The target is a putative haloacid dehalogenase-like hydrolase from metagenomes, or possibly one domain of it. Its binding site spans two patches, each part loop and part helix.

Target sequence: MKFCFDIDGTICSQKPDNQAAYNEAKPFKDVIKEINRLYKDGHTIIFLTARGSTTGIDWKDFTTEQLRKWGVKYHELHFGKPNADVFIDDKARTLEDAIDLSSRNYRIL

Starting minibinder, 77 residues: QNFLARQHQDILANLYIILLKLKDAKSKKDKKKVKKKFDKTYKQYLKLFLKNGVSEKEFKKVFKSAMKDAKAEVKAQ

In silico complex, binder last:
């Protein structure tokens, strides 16, 4: 399968109201472990981030190094996700669902 | 005020990566590419600060402080 993950608030911490800088983000080790398992199982791992969408600042080099430092396995890193308070999508799943997808019980339906 | 503290750390993070790339650059061409990245980063942050009502004088102070901290972090590596 092909999985698309956010970064801030999904694989690492994010303070409310954008008060924390990206270098202050703390990785969620359990989420990263499960993403790396999906990668090892042959799934395609893509990141899509809103970093820099409001400010116009280029976060590619920093984010690439940050993912490397955290030991994240992935195929693609994309920018240009709109900054929004809420995302509504018929394919969206919660962080909790992503953890369940890493369990040994794949849901066929 | 949270804007200035956030931007100091953001600028620091970006400058750290730029300084590492400059240290690792082997050719004059690669060094020129890194210098272009630095100039673009400076202009992007200046534009952001002005849009948020911060003077160029205050921007230069914040940027200089973040550069000093980024240099110290590269040296500590």
């Amino acid at each position: 399968m092909k999985f698309c993950f956010d970064i801030d608030g999904t694989i690492c911490s994010q303070k409310p109201d954008n008060q924390a800088a990206y270098n202050e983000a703390k990785p969620f080790k359990d989420v990263i472990k499960e993403i790396n398992r999906l990668y090892k199982d042959g799934h395609t791992i893509i990141f899509l981030t809103a970093r820099g969408s409001t400010t116009g600042i280029d976060w590619k080099d920093f984010t690439t190094e940050q993912l490397r430092k955290w030991g994240v396995k992935y195929h693609e890193l994309h920018f240009g996700k709109p900054n929004a308070d809420v995302f509504i999508d018929d394919k969206a799943r919660t962080l909790e669902d992503a953890i369940d997808l890493s369990s040994r019980n794949y849901r066929i339906l | 005020q949270n804007f200035l503290a956030r931007q100091h750390q953001d600028i620091l993070a970006n400058l750290y990566i730029i300084l590492l790339k400059l240290k690792d650059a082997k050719s004059k061409k690669d060094k020129k590419k890194v210098k272009k990245k630095f100039d673009k980063t400076y202009k992007q942050y200046l534009k952001l600060f002005l849009k948020n009502g911060v003077s160029e004088k205050e921007f230069k102070k914040v940027f200089k402080s973040a550069m000093k901290d980024a240099k110290a972090e590269v040296k500590a590596q």

The binder's first helix lies across the target's Asn23, aromatic Trp59 and Phe62, and acidic Asp61 and Glu65. Its second helix meets the target loop from Thr55 to Asp58. All structures and effects of replacements here are computed predictions, not measurements.

Round 1 tries N2L+A13V. The binder's Asn2, in a loop, grazes target Gln19, while first-helix Ala13 rests against target Asn23 and Phe62. With this pair, the binder is predicted to grip far worse. No reliable pose emerges. Valine may crowd a space sized for alanine, though either replacement could be responsible.

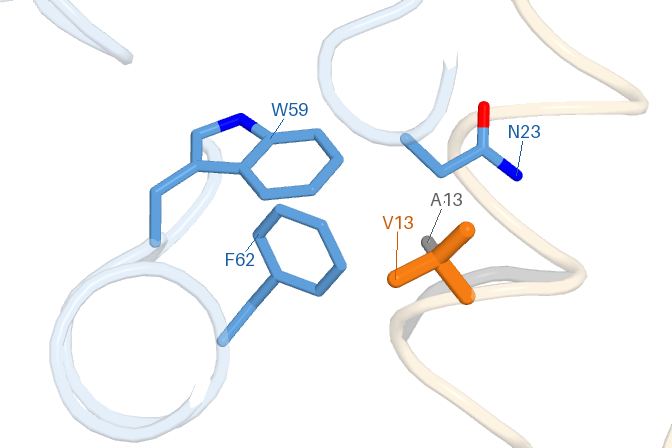
A13V overlaid on the earlier pose, with the old side chain gray, the new one orange, and target Asn23, Trp59 and Phe62 blue. The close-ups each come from a single predicted structure, whose polar contacts are dashed; the text counts only contacts that most of the models share.

Round 2 makes K37D+Q44F on the second helix. Binder Lys37 forms a salt bridge with target Asp58, and Gln44 hydrogen-bonds to the target's Gly56 backbone and leans on its Ile57. The prediction places this variant far below the starting design. Its placement is uncertain, but aspartate would be expected to repel Asp58, and phenylalanine cannot reproduce glutamine's hydrogen bond.

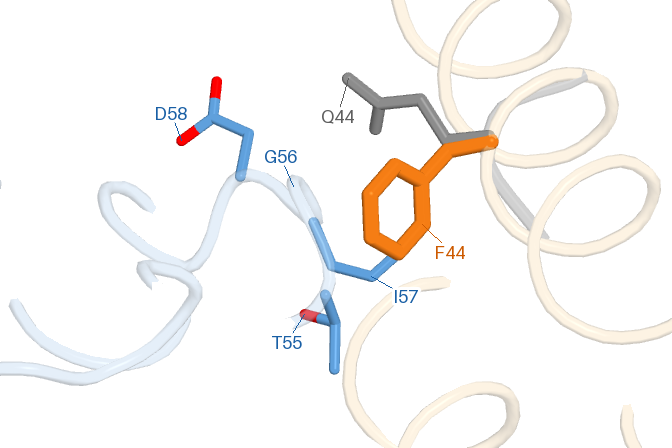
Q44F overlaid on the earlier pose beside target Thr55, Gly56, Ile57 and Asp58.

Round 3 combines D10N+K21R+Y45F. On the first helix, Asp10 touches target Trp59 and Lys21 pairs with target Asp61; on the second, Tyr45 meets target Ile57. Predicted affinity rises, and all three replacements carry forward. Those contacts persist, while Asn10 adds target Ala21, binder Arg6 reaches target Gln19, and binder Gln44 gains a hydrogen bond to the target's Asp58 backbone. Shedding a charge and a hydroxyl beside hydrophobic residues may help, but the credit cannot be divided.

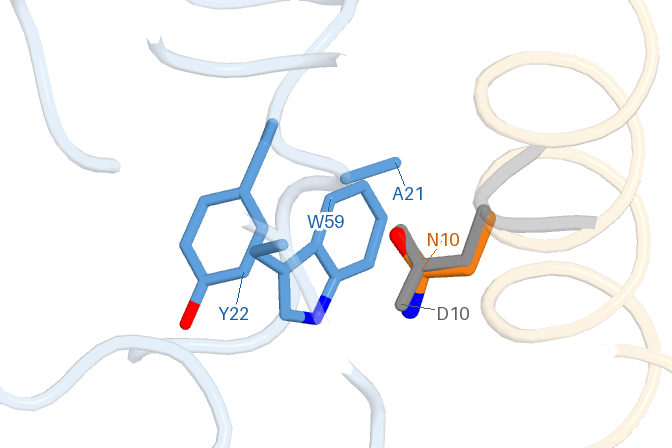
D10N beside target Ala21, Tyr22 and Trp59.

Round 4 tries R21W+L48R. Binder Arg21 pairs with target Asp61, and second-helix Leu48 covers target Thr55 and Ile57. Checked in silico, this looks like a large downgrade. There is no dependable pose; plausible costs are a lost salt bridge and a charge placed against a largely nonpolar patch.

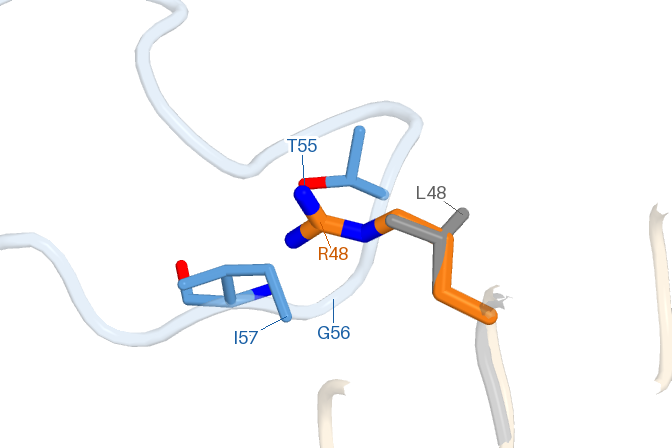
L48R overlaid on the earlier pose beside target Thr55, Gly56 and Ile57.

Round 5 makes I17V alone, where first-helix Ile17 nestles against target Asp61, Phe62 and Glu65. The binder is predicted to grip about the same, and the replacement is not kept. Valine touches the same residues, suggesting that isoleucine's extra carbon contributes little.

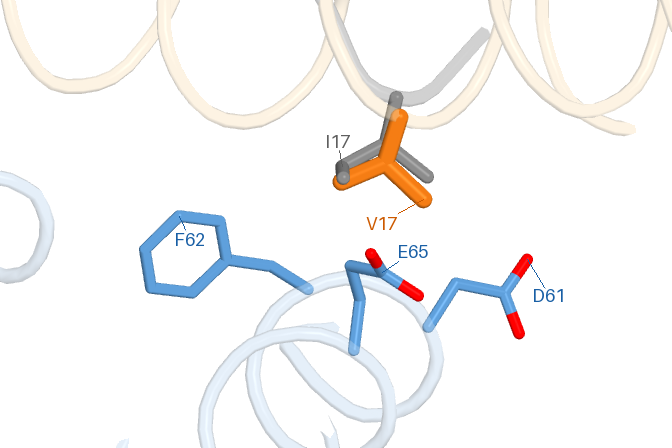
I17V beside target Asp61, Phe62 and Glu65.

Round 6 tries Q1Y+Q44N. The binder's terminal Gln1 brushes target Gln19, while Gln44 bonds to the target backbone at Gly56 and Asp58 and touches Ile57 between them. The prediction places this pair below the best design so far. Tyr1 finds no stable contact, and Asn44 keeps only the Gly56 bond. The shorter amide probably cannot span the loop, though its effect is not isolated.

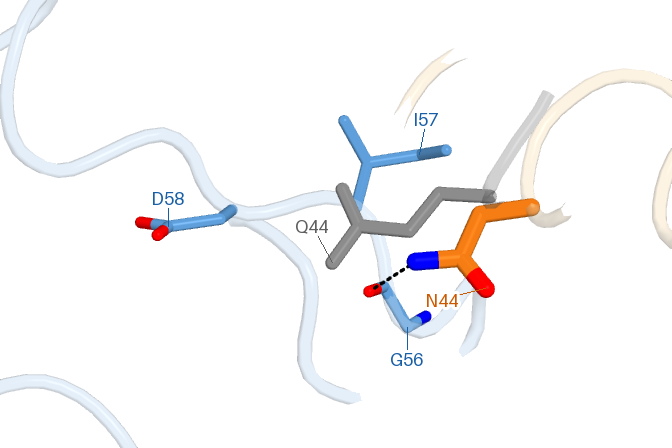
Q44N beside target Gly56, Ile57 and Asp58.

Round 7 tests Q44H alone, replacing the same glutamine at the target's Gly56, Ile57 and Asp58. Predicted affinity falls sharply. No trustworthy arrangement of the complex results. Histidine can form hydrogen bonds, but its rigid ring likely cannot present them as the flexible glutamine does.

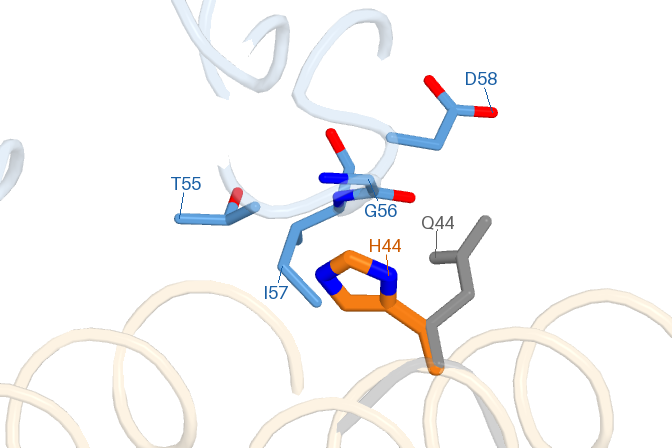
Q44H overlaid on the earlier pose beside target Thr55, Gly56, Ile57 and Asp58.

Round 8 combines N14R+R21H+F45M. First-helix Asn14 lies against target Trp59, binder Arg21 pairs with target Asp61, and binder Phe45 contacts target Ile57. In silico, the combination looks like a major step down. The pose is unresolved, leaving the cause open, although histidine, shorter and mostly neutral, seems a poor substitute in a salt bridge.

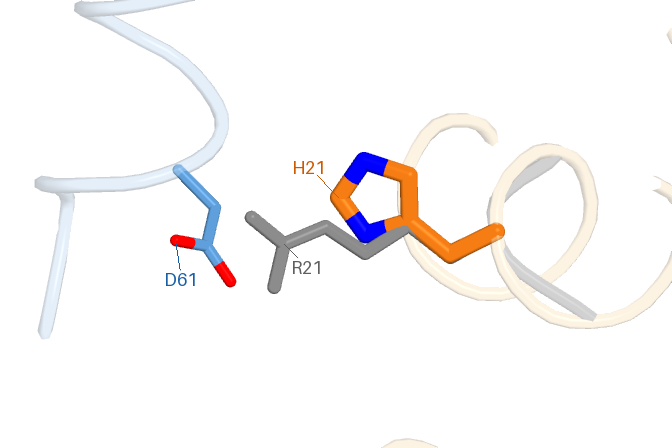
R21H overlaid on the earlier pose beside target Asp61.

Round 9 makes I17Y+R21L+K37R. Binder Ile17 sits against target Asp61, Phe62 and Glu65, while binder Arg21 and Lys37 pair with target Asp61 and Asp58, respectively. This binder is predicted to grip far worse. Tyr17 keeps the same neighbours, Leu21 hardly reaches Asp61, and Arg37 switches to that aspartate. Binder Gln44 gains packing against target Gly56, but binder Ala13 loses a contact with target Trp59. Tyrosine's bulk and the missing charge at position 21 are both suspects.

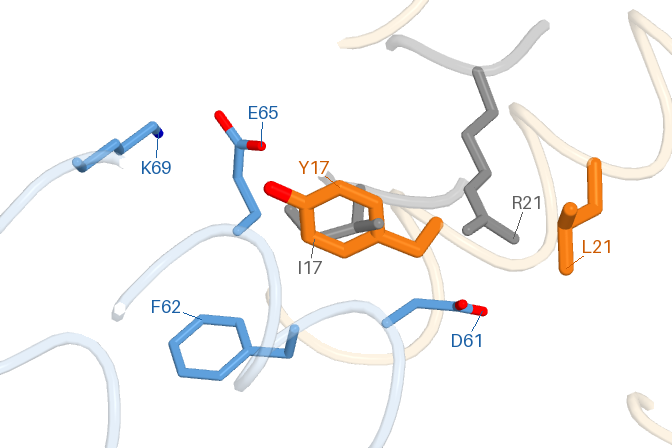
I17Y+R21L beside target Asp61, Phe62, Glu65 and Lys69.

Round 10 tries N14D+R21H, changing the binder's asparagine against target Trp59 and its arginine paired with target Asp61. The prediction puts it far below the best design so far. No convincing pose is found, but both replacements make the binder less positive, which probably suits this acidic site poorly.

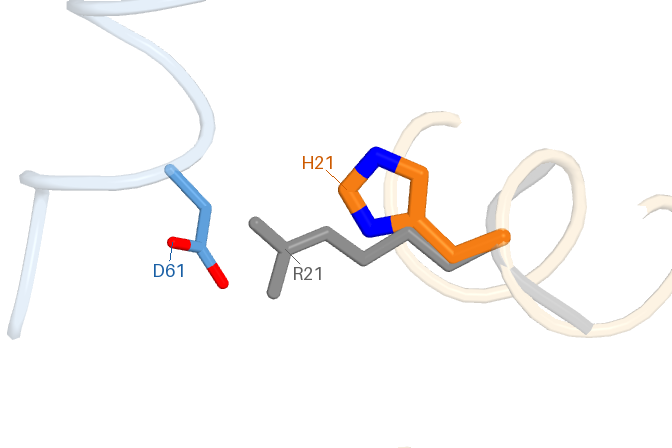
R21H laid onto the earlier pose, with target Asp61 drawn.

Round 11 makes N10T+L12I on the first helix. Asn10 touches target Ala21 and Trp59, and Leu12 skims target Asn23. Predicted affinity drops steeply. Thr10 retains only Trp59, and Ile12 has no lasting contact. Binder Gln9 also loses a hydrogen bond to target Asn23, and binder Ala13 loses target Trp59. Both new side chains branch near the backbone, which may disturb how the helix sits.

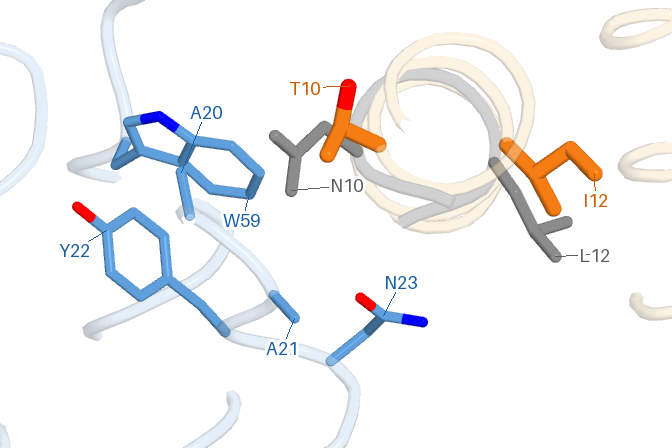
N10T+L12I beside target Ala20, Ala21, Tyr22, Asn23 and Trp59.

Round 12 tries Q1E+F45P. Binder Gln1 lightly touches target Gln19, and binder Phe45 rests on target Ile57. Checked computationally, this looks like a severe downgrade. The binder cannot be placed reliably. Proline is the likelier cause, since it lacks the backbone hydrogen that a helix needs and would sit next to binder Gln44.

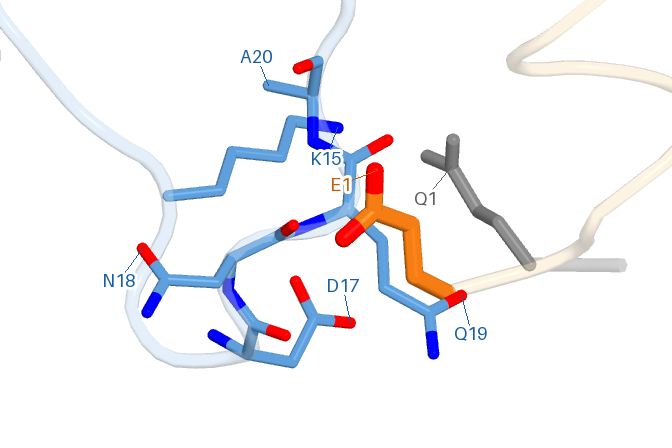
Q1E overlaid on the earlier pose beside target Lys15, Asp17, Asn18, Gln19 and Ala20.

Round 13 tests Q44M, again replacing the glutamine that bonds to the target's Gly56 and Asp58 backbone and touches its Ile57. The binder is predicted to grip worse. Met44 merely rests against Gly56. Binder Asn10 gains a hydrogen bond to the target's Tyr22 backbone and binder Lys37 a salt bridge to target Asp61, apparently without compensating. Methionine has roughly glutamine's reach, so the amide itself seems to matter.

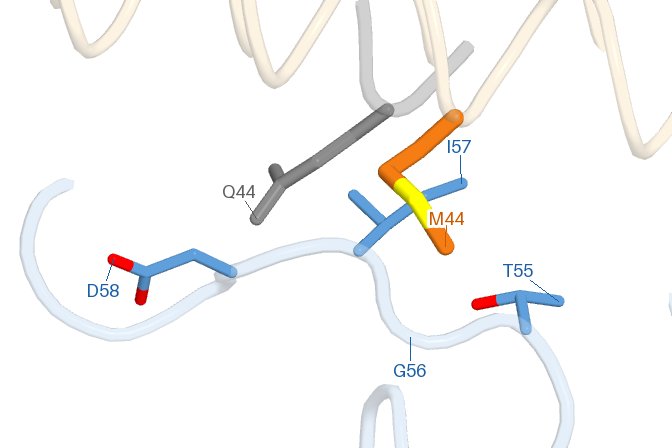
Q44M beside target Thr55, Gly56, Ile57 and Asp58.

Round 14 makes Q9N. First-helix Gln9 touches target Ala21 and hydrogen-bonds to target Asn23 through both backbone and side chain. The prediction places it above the best design so far, and it carries forward. Asn9 keeps only a side-chain bond to Asn23, so the contacts do not explain the gain. Perhaps the shorter side chain gives up less freedom on binding.

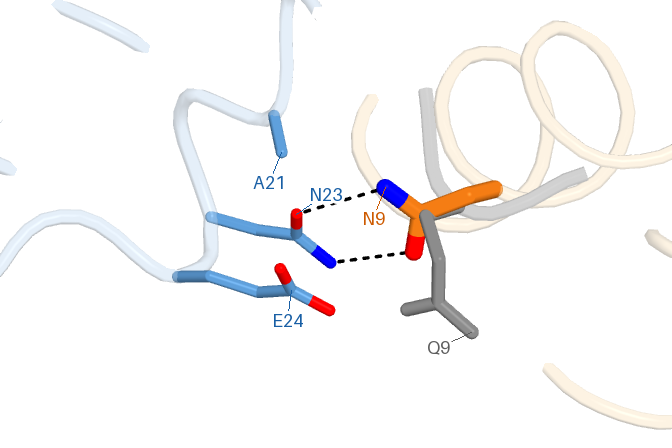
Q9N beside target Ala21, Asn23 and Glu24.

Round 15 tries N14I+I17V. Binder Asn14 meets target Trp59, and binder Ile17 meets target Asp61, Phe62 and Glu65. Predicted affinity rises, and both replacements are kept. Each position retains its partners, while binder Lys37 moves its salt bridge from target Asp58 to Asp61, and binder Lys40 and Gln44 settle against Asp58. Since I17V alone made little difference earlier, hydrophobic Ile14 against the tryptophan ring is the likelier contributor, though the two may cooperate.

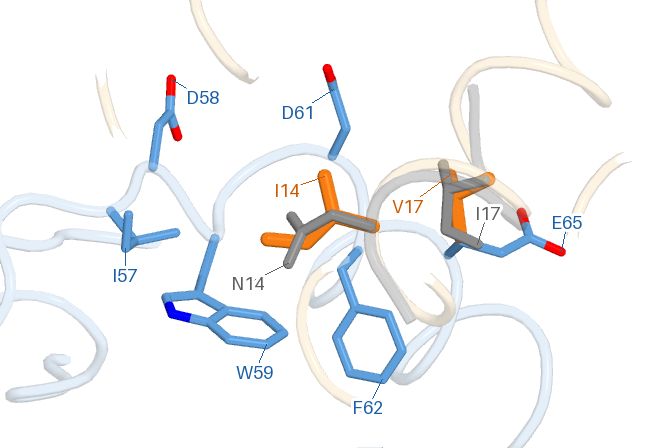
N14I+I17V beside target Ile57, Asp58, Trp59, Asp61, Phe62 and Glu65.

Round 16 combines K40W+Q44H+F45M on the second helix. Lys40 forms a salt bridge with target Asp58, Gln44 holds the target loop from Gly56 to Asp58, and Phe45 touches target Ile57. In silico, this looks like a large downgrade. No credible pose remains. Q44H was very costly by itself and may suffice to explain this, so little can be said about its companions.

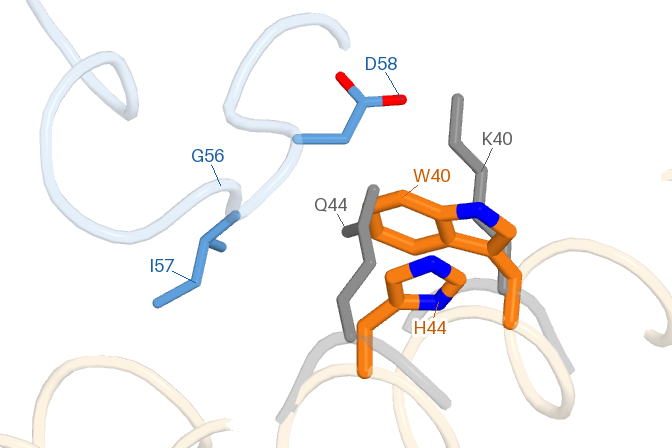
K40W+Q44H overlaid on the earlier pose beside target Gly56, Ile57 and Asp58.

The best design overall comes from round 15 and carries Q9N+D10N+N14I+I17V+K21R+Y45F. It is predicted to bind far better than the start, with a confidently modelled interface.

Final sequence: QNFLARQHNNILAILYVILLRLKDAKSKKDKKKVKKKFDKTYKQFLKLFLKNGVSEKEFKKVFKSAMKDAKAEVKAQ

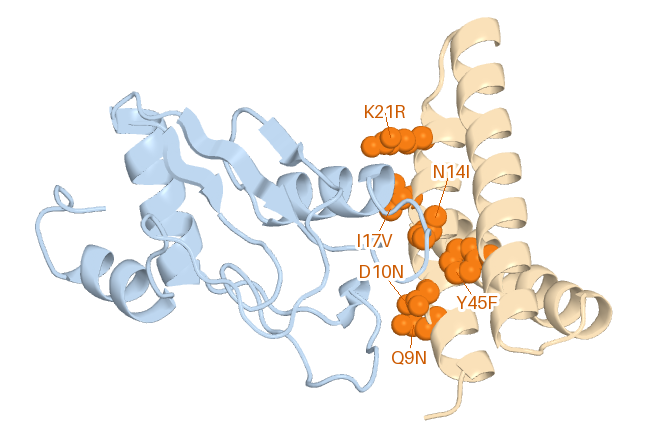
The whole final complex, with the target pale blue, the binder pale orange, and side chains that differ from the start as orange spheres.

On the binder's first helix, the predictions favor small neutral amides followed by compact hydrophobic residues. Asn9 bonds to target Asn23, Asn10 and Ile14 meet target Trp59, and Ala13 and Val17 lie against target Phe62, with isoleucine also tolerated at position 17. They favor positive charges facing the target's acids: binder Arg21 and Lys37 at Asp61, and binder Lys40 at Asp58. On the second helix, hydrophobic Phe45 and Leu48 cover target Ile57, and the clearest preference is for Gln44, whose length and amide both appear necessary to hold the target loop's backbone.

The predictions argue against replacing that glutamine. Less certainly, because these changes came in combinations, they also disfavor removing the binder's positive charges at the site, adding bulk at positions 13 or 17, placing a charge at 14 or 48, branching near the backbone at 10 and 12, and putting proline in the second helix.